# Designing a minibinder for a Paracoccaceae HPt domain-containing protein

The target is an HPt domain-containing protein from Paracoccaceae.

Target sequence: MIRQPFNDISPDEADADLSQALGLAQAMFVELIVERIMAFEAYRKLASLSDQPQLEMAKIADIAHKISGVGATLGFGKAGALAAELDRAISDNPARLANPDYLKQVVDPRLEALLDELESLLDA

Starting binder sequence: RRRRRRRRRRDEILERLPQRRRKLRSDLLLEMALALLRYAKSSSNPETWPEVLRLFDVLVDFAEDFEDVEDDVERFERALRRVERRRQ

Predicted starting complex, target first:
Amino acid sequence: MIRQPFNDISPDEADADLSQALGLAQAMFVELIVERIMAFEAYRKLASLSDQPQLEMAKIADIAHKISGVGATLGFGKAGALAAELDRAISDNPARLANPDYLKQVVDPRLEALLDELESLLDA
Amino acid sequence: RRRRRRRRRRDEILERLPQRRRKLRSDLLLEMALALLRYAKSSSNPETWPEVLRLFDVLVDFAEDFEDVEDDVERFERALRRVERRRQ
Repeated sequence: MIRQPFNDISPDEADADLSQALGLAQAMFVELIVERIMAFEAYRKLASLSDQPQLEMAKIADIAHKISGVGATLGFGKAGALAAELDRAISDNPARLANPDYLKQVVDPRLEALLDELESLLDA
Repeated sequence: RRRRRRRRRRDEILERLPQRRRKLRSDLLLEMALALLRYAKSSSNPETWPEVLRLFDVLVDFAEDFEDVEDDVERFERALRRVERRRQ
């Protein structure tokens, strides 16, 4: 078996099964990016039309939480960190979600940053 | 203007990616679970065990979106727990 061209020393013993599992998880993360972008846009749109945007924002936070939970493990650390920032902006500030200025000045920029990063992963 | 251009770019990206069927994604999840189990049963390396557990948590997380494999994932989870007990 030929070694990988770059000398990236993985944890102790690179085993084909463990490497395959990691690669499949990374592929699944990328496969879910499209659906997650669409969900983010849909919930943001619904929130803009709702007098109770807290429910739609909770859905956005849930998606962000899932991305933040796996991003670093799978090698998508920037996406994971941006998702954690978005999740905290929503989950740690439930009373502020009724304030349109908070959504526009705090939540939306964080969502846009995450969306930009997710899009860049699709281009790679 | 910038939001409109961003939406057009996202539409272009979405059209470049083939639409994935849920069954194909379910097959990938099962392949991941099988690979993790094969590794867990064949390796005694204690330094990689935390990564095995983290990847299994990732698999469980992915499976929440694909309910048609939930029973299979539960069977894999029980098998992994048996391996874990033997390693303790």

Every structure and every effect on binding below is a computer model's prediction, not a measurement.

## The rim beside target Val70

What happens on changing binder lysine 41 to arginine and aspartate 61 to glutamate?

Result: The mutant is a better predicted binder and becomes the parent for further mutations. Asp61 only grazes target Val70, whereas the longer Glu61 rests against it. Position 41 makes no lasting contact either way, and binder Ile13 leaves target Leu122. Glutamate's reach may explain the gain, though neither mutation is tested alone.

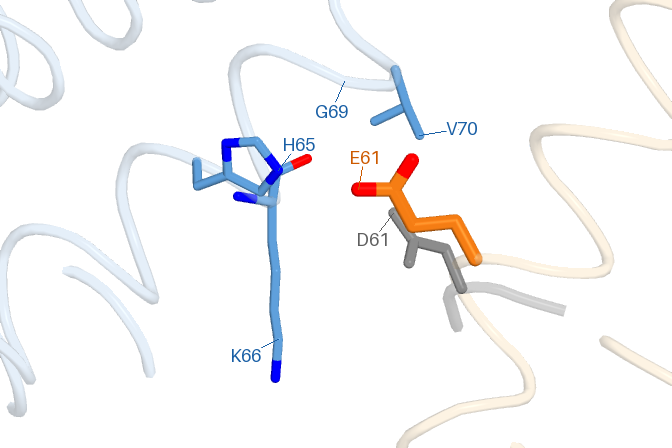
Aspartate 61 to glutamate, with the old side chain gray, the new one orange, and target His65, Lys66, Gly69 and Val70 blue. Dashes in these pictures mark polar contacts in a single prediction; the description keeps to bonds found in a majority of the models.

## The second helix and its neighbors

How does the binder fare with arginine 25 to isoleucine and methionine 32 to isoleucine?

Result: It greatly underperforms in silico, so the parent stays. Ile25 still meets target Met28 and Leu32 but cannot form arginine's salt bridge to target Glu35. Ile32 keeps target Leu24 and Ala25 while giving up Ala21. The lost charge pair is a plausible cause.

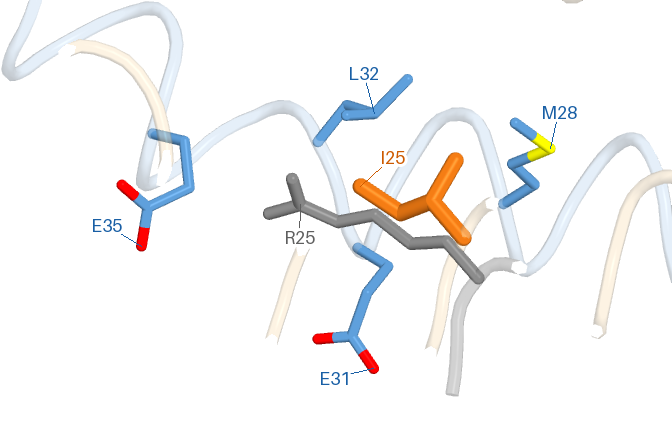
Arginine 25 to isoleucine, beside target Met28, Glu31, Leu32 and Glu35.

What about binder arginine 25 to glutamate with tyrosine 39 to glutamate?

Result: The pair is predicted to be very harmful and is dropped. The mutant has no reliable placement on the target. In the parent, Arg25 pairs with target Glu35, and Tyr39 lies against target Ala14 and Leu18. Both sites have acidic target residues nearby, which could repel the new glutamates.

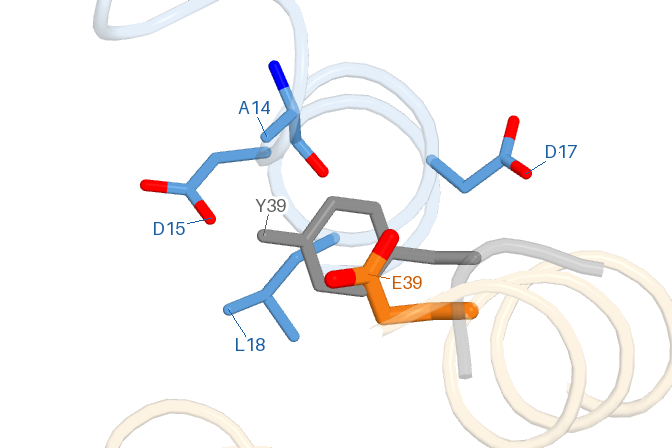
Tyrosine 39 to glutamate, near target Ala14, Asp15, Asp17 and Leu18.

What follows from binder alanine 35 to arginine and tyrosine 39 to phenylalanine?

Result: This is a poorer predicted binder, and the parent stands. Ala35 sits against target Gln20 and Ala21. Arg35 loses Ala21 but gains a salt bridge to target Asp17 and a hydrogen bond to Gln20, while binder Arg38 loses its own bond to Gln20. The two arginines may compete for partners. Phe39 keeps tyrosine's contacts, although its missing hydroxyl could also matter.

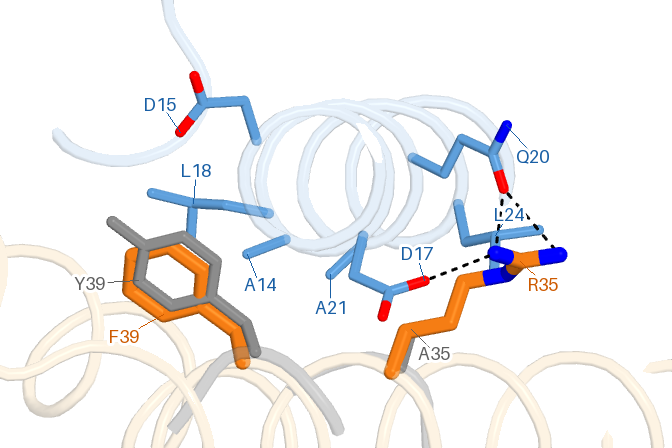
Alanine 35 to arginine and tyrosine 39 to phenylalanine, with target residues including Asp17, Leu18, Gln20 and Ala21.

How do arginine 25 to alanine and arginine 38 to tyrosine affect the binder?

Result: They are predicted to be strongly deleterious and are not kept. No dependable complex emerges. The parent's Arg25 and Arg38 pair with target Glu35 and Asp17, respectively, so removing both charges may loosen the helix at two separate points.

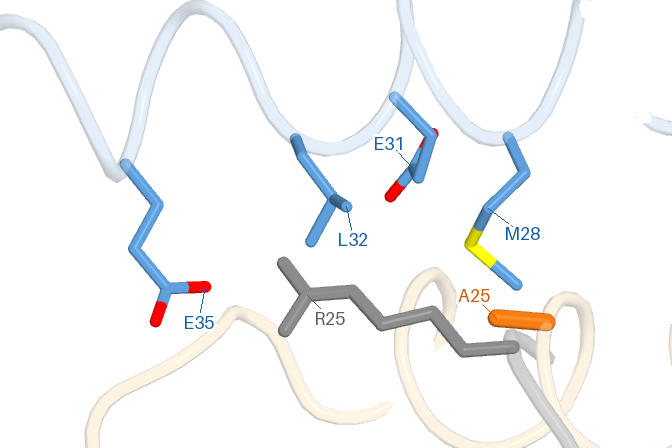
Arginine 25 to alanine, overlaid on the parent's pose, with target Met28, Glu31, Leu32 and Glu35.

What if binder arginine 25 to isoleucine comes with glutamate 51 to alanine?

Result: The mutant underperforms in silico and is set aside. Ile25 touches target Met28, Glu31 and Leu32, but the bridge to Glu35 is gone again. Ala51 also loses glutamate's faint contact with target Leu18 and Leu22. Nonpolar contact at position 25 seems a poor substitute for charge.

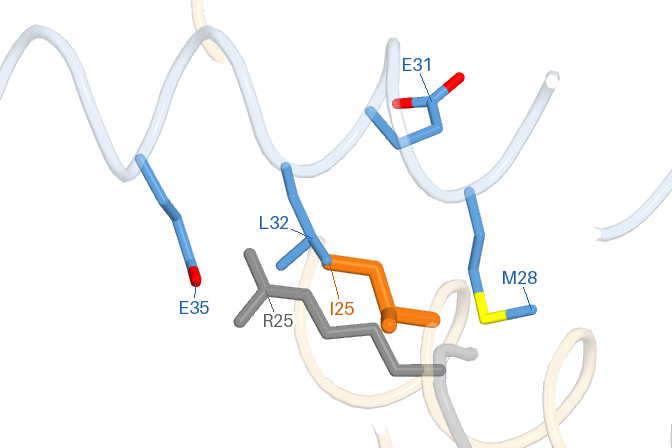
Arginine 25 to isoleucine, among target Met28, Glu31, Leu32 and Glu35.

What comes of binder glutamate 31 to tyrosine and tyrosine 39 to glutamine?

Result: A much poorer predicted binder emerges, and the parent remains. The mutant's position is too uncertain to read. In the parent, binder Glu31 touches target Leu24 and Tyr39 covers target Leu18, so the new ring might crowd the first site while glutamine covers the second less well.

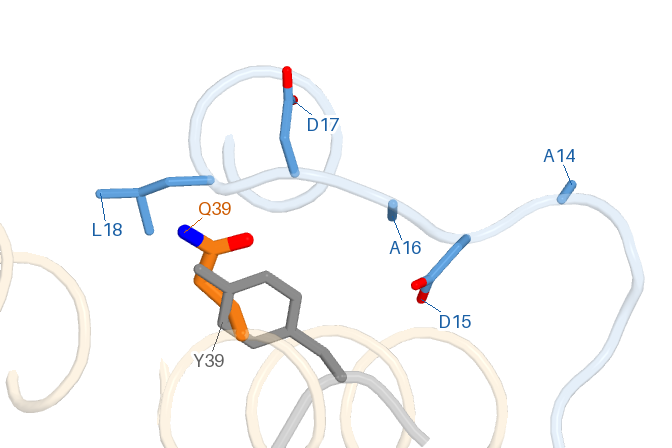
Tyrosine 39 to glutamine, alongside target Ala14 through Leu18.

How does the binder respond to methionine 32 to tryptophan and arginine 54 to leucine?

Result: The combination is predicted to be highly deleterious and is discarded. It yields no trustworthy binding geometry. Met32 fits against target Ala21, Leu24 and Ala25, where a large, rigid tryptophan may lack room. Arg54 only skims target Thr73, but its replacement could contribute.

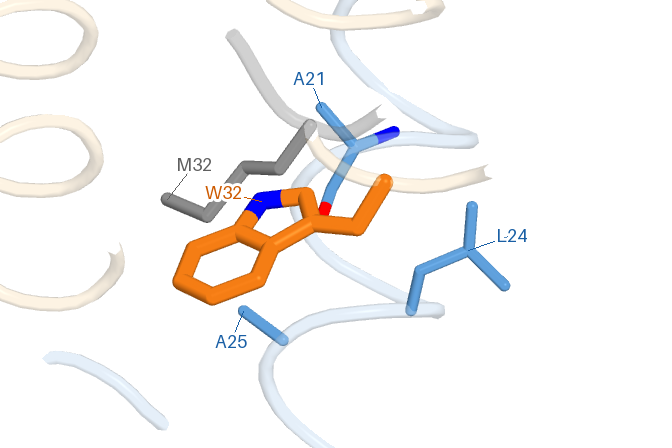
Methionine 32 to tryptophan, by target Ala21, Leu24 and Ala25.

What is the effect of binder arginine 25 to serine and glutamate 31 to phenylalanine?

Result: This mutant falls far below the parent in silico and is dropped. Its placement is unresolved. Serine has neither arginine's charge for target Glu35 nor its length for target Met28 and Leu32, and a ring at binder position 31 may fit awkwardly beside target Leu24.

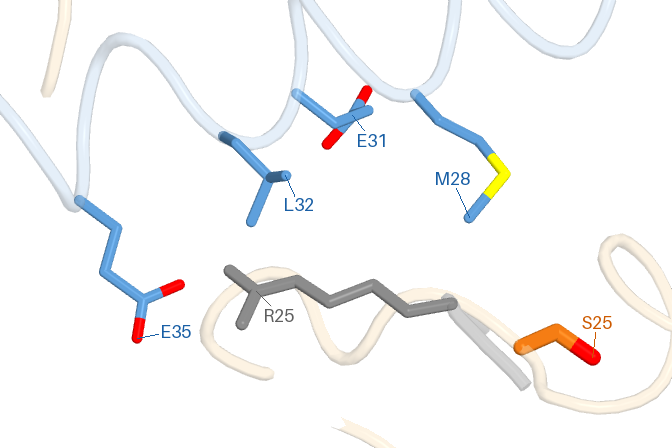
Arginine 25 to serine, with target Met28, Glu31, Leu32 and Glu35.

What happens with binder serine 26 to leucine and methionine 32 to isoleucine?

Result: The mutant outperforms the parent in silico and replaces it. Position 26 has no persistent target contact before or after. Ile32 keeps target Leu24 and Ala25 but loses Ala21, and binder Arg38 lies less closely against target Asp17, so the contacts do not explain the gain. Leucine may stabilize the helix, or isoleucine may supply a less flexible nonpolar surface. Either way, Ile32 is acceptable here, which casts more suspicion on its earlier companion, Ile25.

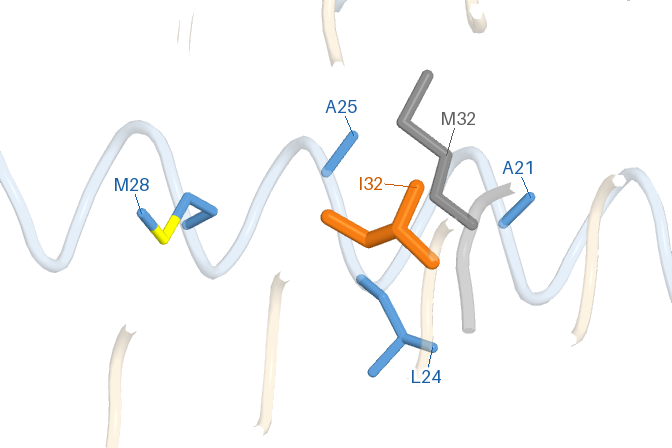
Methionine 32 to isoleucine, beside target Ala21, Leu24, Ala25 and Met28.

## The nonpolar core and the patch around target Leu18

How do binder proline 50 to alanine and phenylalanine 62 to methionine fare?

Result: They are predicted to be very harmful and are not carried forward. The mutant cannot be placed with confidence. Pro50 has no stable target contact, whereas Phe62 nestles among target Ala25, Met28, Phe29, Leu32 and Leu74. A slender methionine probably fills that pocket less fully than a ring.

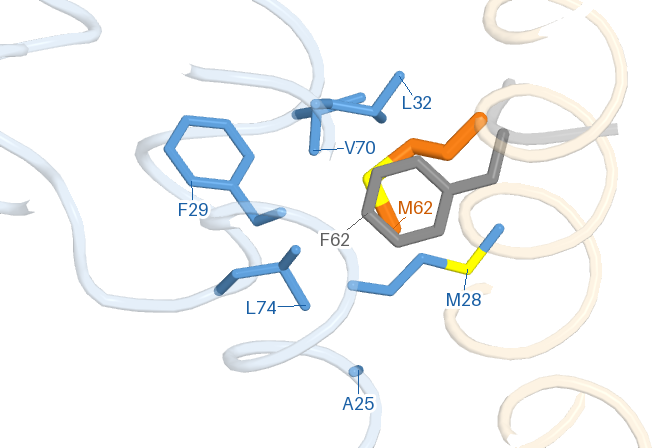
Phenylalanine 62 to methionine, amid target Ala25, Met28, Phe29, Leu32, Val70 and Leu74.

What about binder alanine 35 to leucine with valine 58 to alanine?

Result: The mutant is a far poorer predicted binder, so the parent stays. Val58 spans target Val70, Thr73 and Leu74, but alanine reaches only Val70. Leu35 adds contact with target Asp17, while binder Tyr39 loses that contact and binder Arg38 loses its hydrogen bond to target Gln20. A gap at one site and crowding at the other could both contribute.

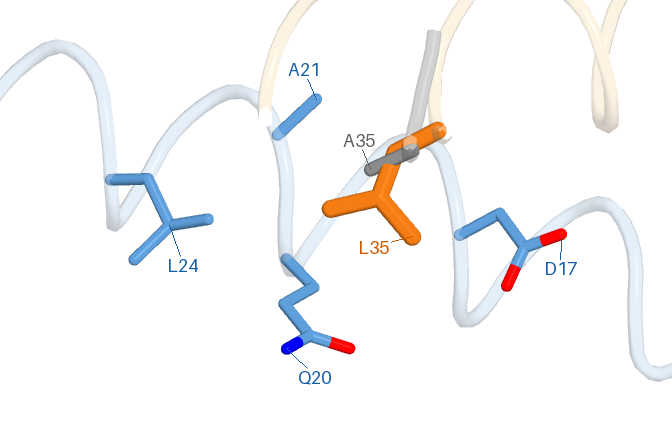
Alanine 35 to leucine, near target Asp17, Gln20, Ala21 and Leu24.

What do tyrosine 39 to phenylalanine and arginine 54 to lysine do to the binder?

Result: Though chemically conservative, they are predicted to be strongly deleterious and are dropped. Lys54 brushes target Thr73 as arginine does. Phe39 keeps target Asp17 and Leu18 and adds Ala14, while binder Thr48 comes away from Leu18. These small differences do not readily explain so large a decline.

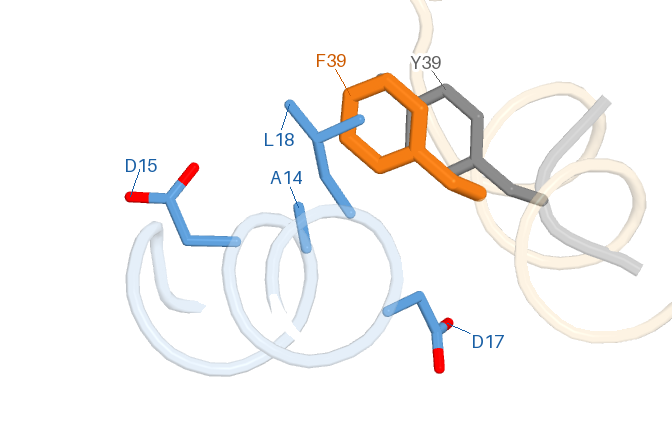
Tyrosine 39 to phenylalanine, with target Ala14, Asp15, Asp17 and Leu18.

What if binder alanine 35 to leucine accompanies tyrosine 39 to phenylalanine?

Result: The mutant underperforms by a wide margin in silico and is not kept. The binder shifts on the target, with Leu35 gaining target Asp17 and Phe39 trading it for Ala14. Binder Arg38 again loses its bond to target Gln20, and binder Arg25 and Thr48 part from target Leu32 and Leu18, respectively. Bulk at position 35 may disturb its neighbors.

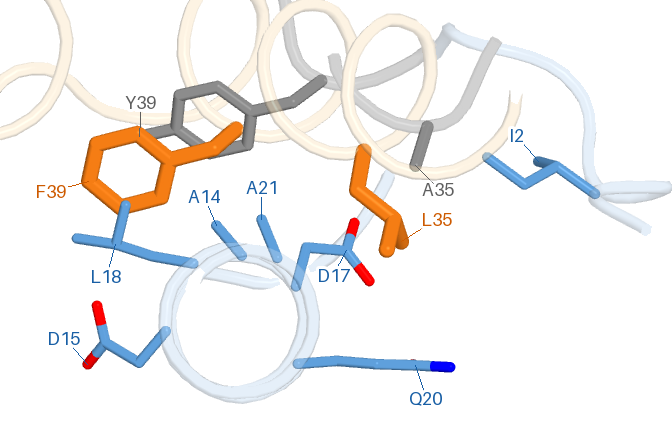
Tyrosine 39 to phenylalanine and alanine 35 to leucine, with target residues including Ala14, Asp17, Leu18, Gln20 and Ala21.

How does binder alanine 35 to leucine combine with phenylalanine 62 to methionine?

Result: Together they make a much poorer predicted binder, leaving the parent in place. No convincing arrangement is found. Leucine may be too large against target Gln20 and Ala21, and methionine too slim for the pocket by target Phe29, but their effects cannot be separated.

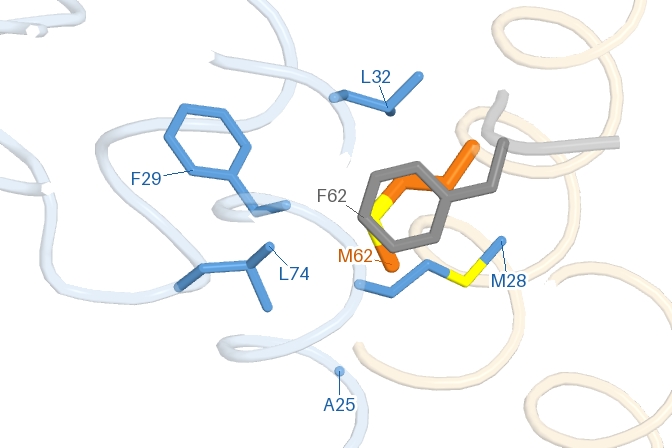
Phenylalanine 62 to methionine, among target Ala25, Met28, Phe29, Leu32 and Leu74.

What follows from binder arginine 7 to tyrosine and tyrosine 39 to phenylalanine?

Result: The pair is predicted to be very harmful and is discarded. Unlike Arg7, Tyr7 settles against target Met38. Phe39 adds target Ala14 to its Asp17 and Leu18 contacts, and the binder changes position. Every mutant carrying Phe39 underperforms, suggesting a role for the hydroxyl, although another mutation is always present.

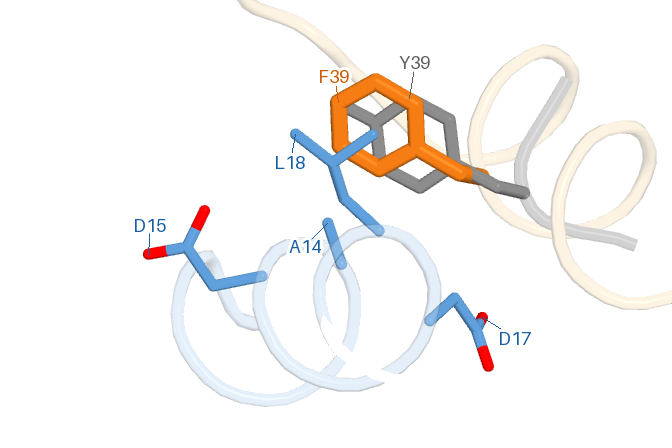
Tyrosine 39 to phenylalanine, beside target Ala14, Asp15, Asp17 and Leu18.

## The interface as a whole

The best design carries serine 26 to leucine, methionine 32 to isoleucine, lysine 41 to arginine and aspartate 61 to glutamate. It is a far better predicted binder than the starting design, and its interface is modelled with confidence.

Final binder sequence: RRRRRRRRRRDEILERLPQRRRKLRLDLLLEIALALLRYARSSSNPETWPEVLRLFDVLVEFAEDFEDVEDDVERFERALRRVERRRQ

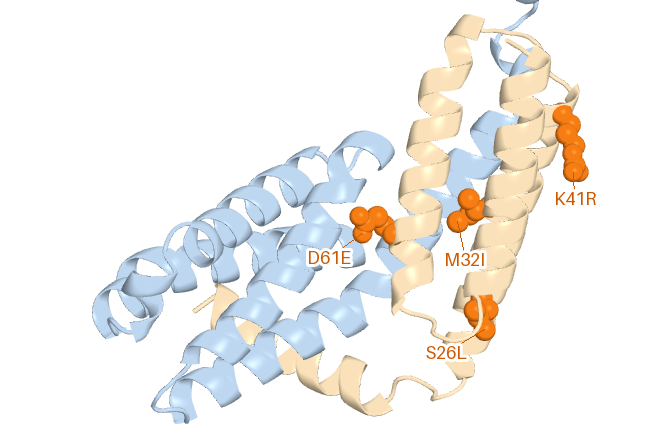
The final complex, with the target pale blue, the binder pale orange, and side chains that differ from the start as orange spheres.

Because the mutations come in pairs, preferences at single positions are inferences. The predictions favor a nonpolar center: aromatic binder Phe62 in the pocket around target Phe29, binder Val58 against target Val70, Thr73 and Leu74, and a medium-sized side chain such as binder Ile32 on target Leu24 and Ala25. Further along, they favor a small binder Ala35 against target Gln20 and Ala21, and binder Tyr39 over target Leu18.

Around this center, they favor complementary charges. Binder Arg25 pairs with target Glu31 and Glu35, binder Arg38 with target Asp17, and binder Asp65 with target Lys66, while binder Glu61 reaches target Val70. The predictions argue against removing the positive charge at binder position 25, enlarging Ala35, replacing Tyr39, trimming Val58 or Phe62, and placing aromatic rings at binder positions 31 and 32.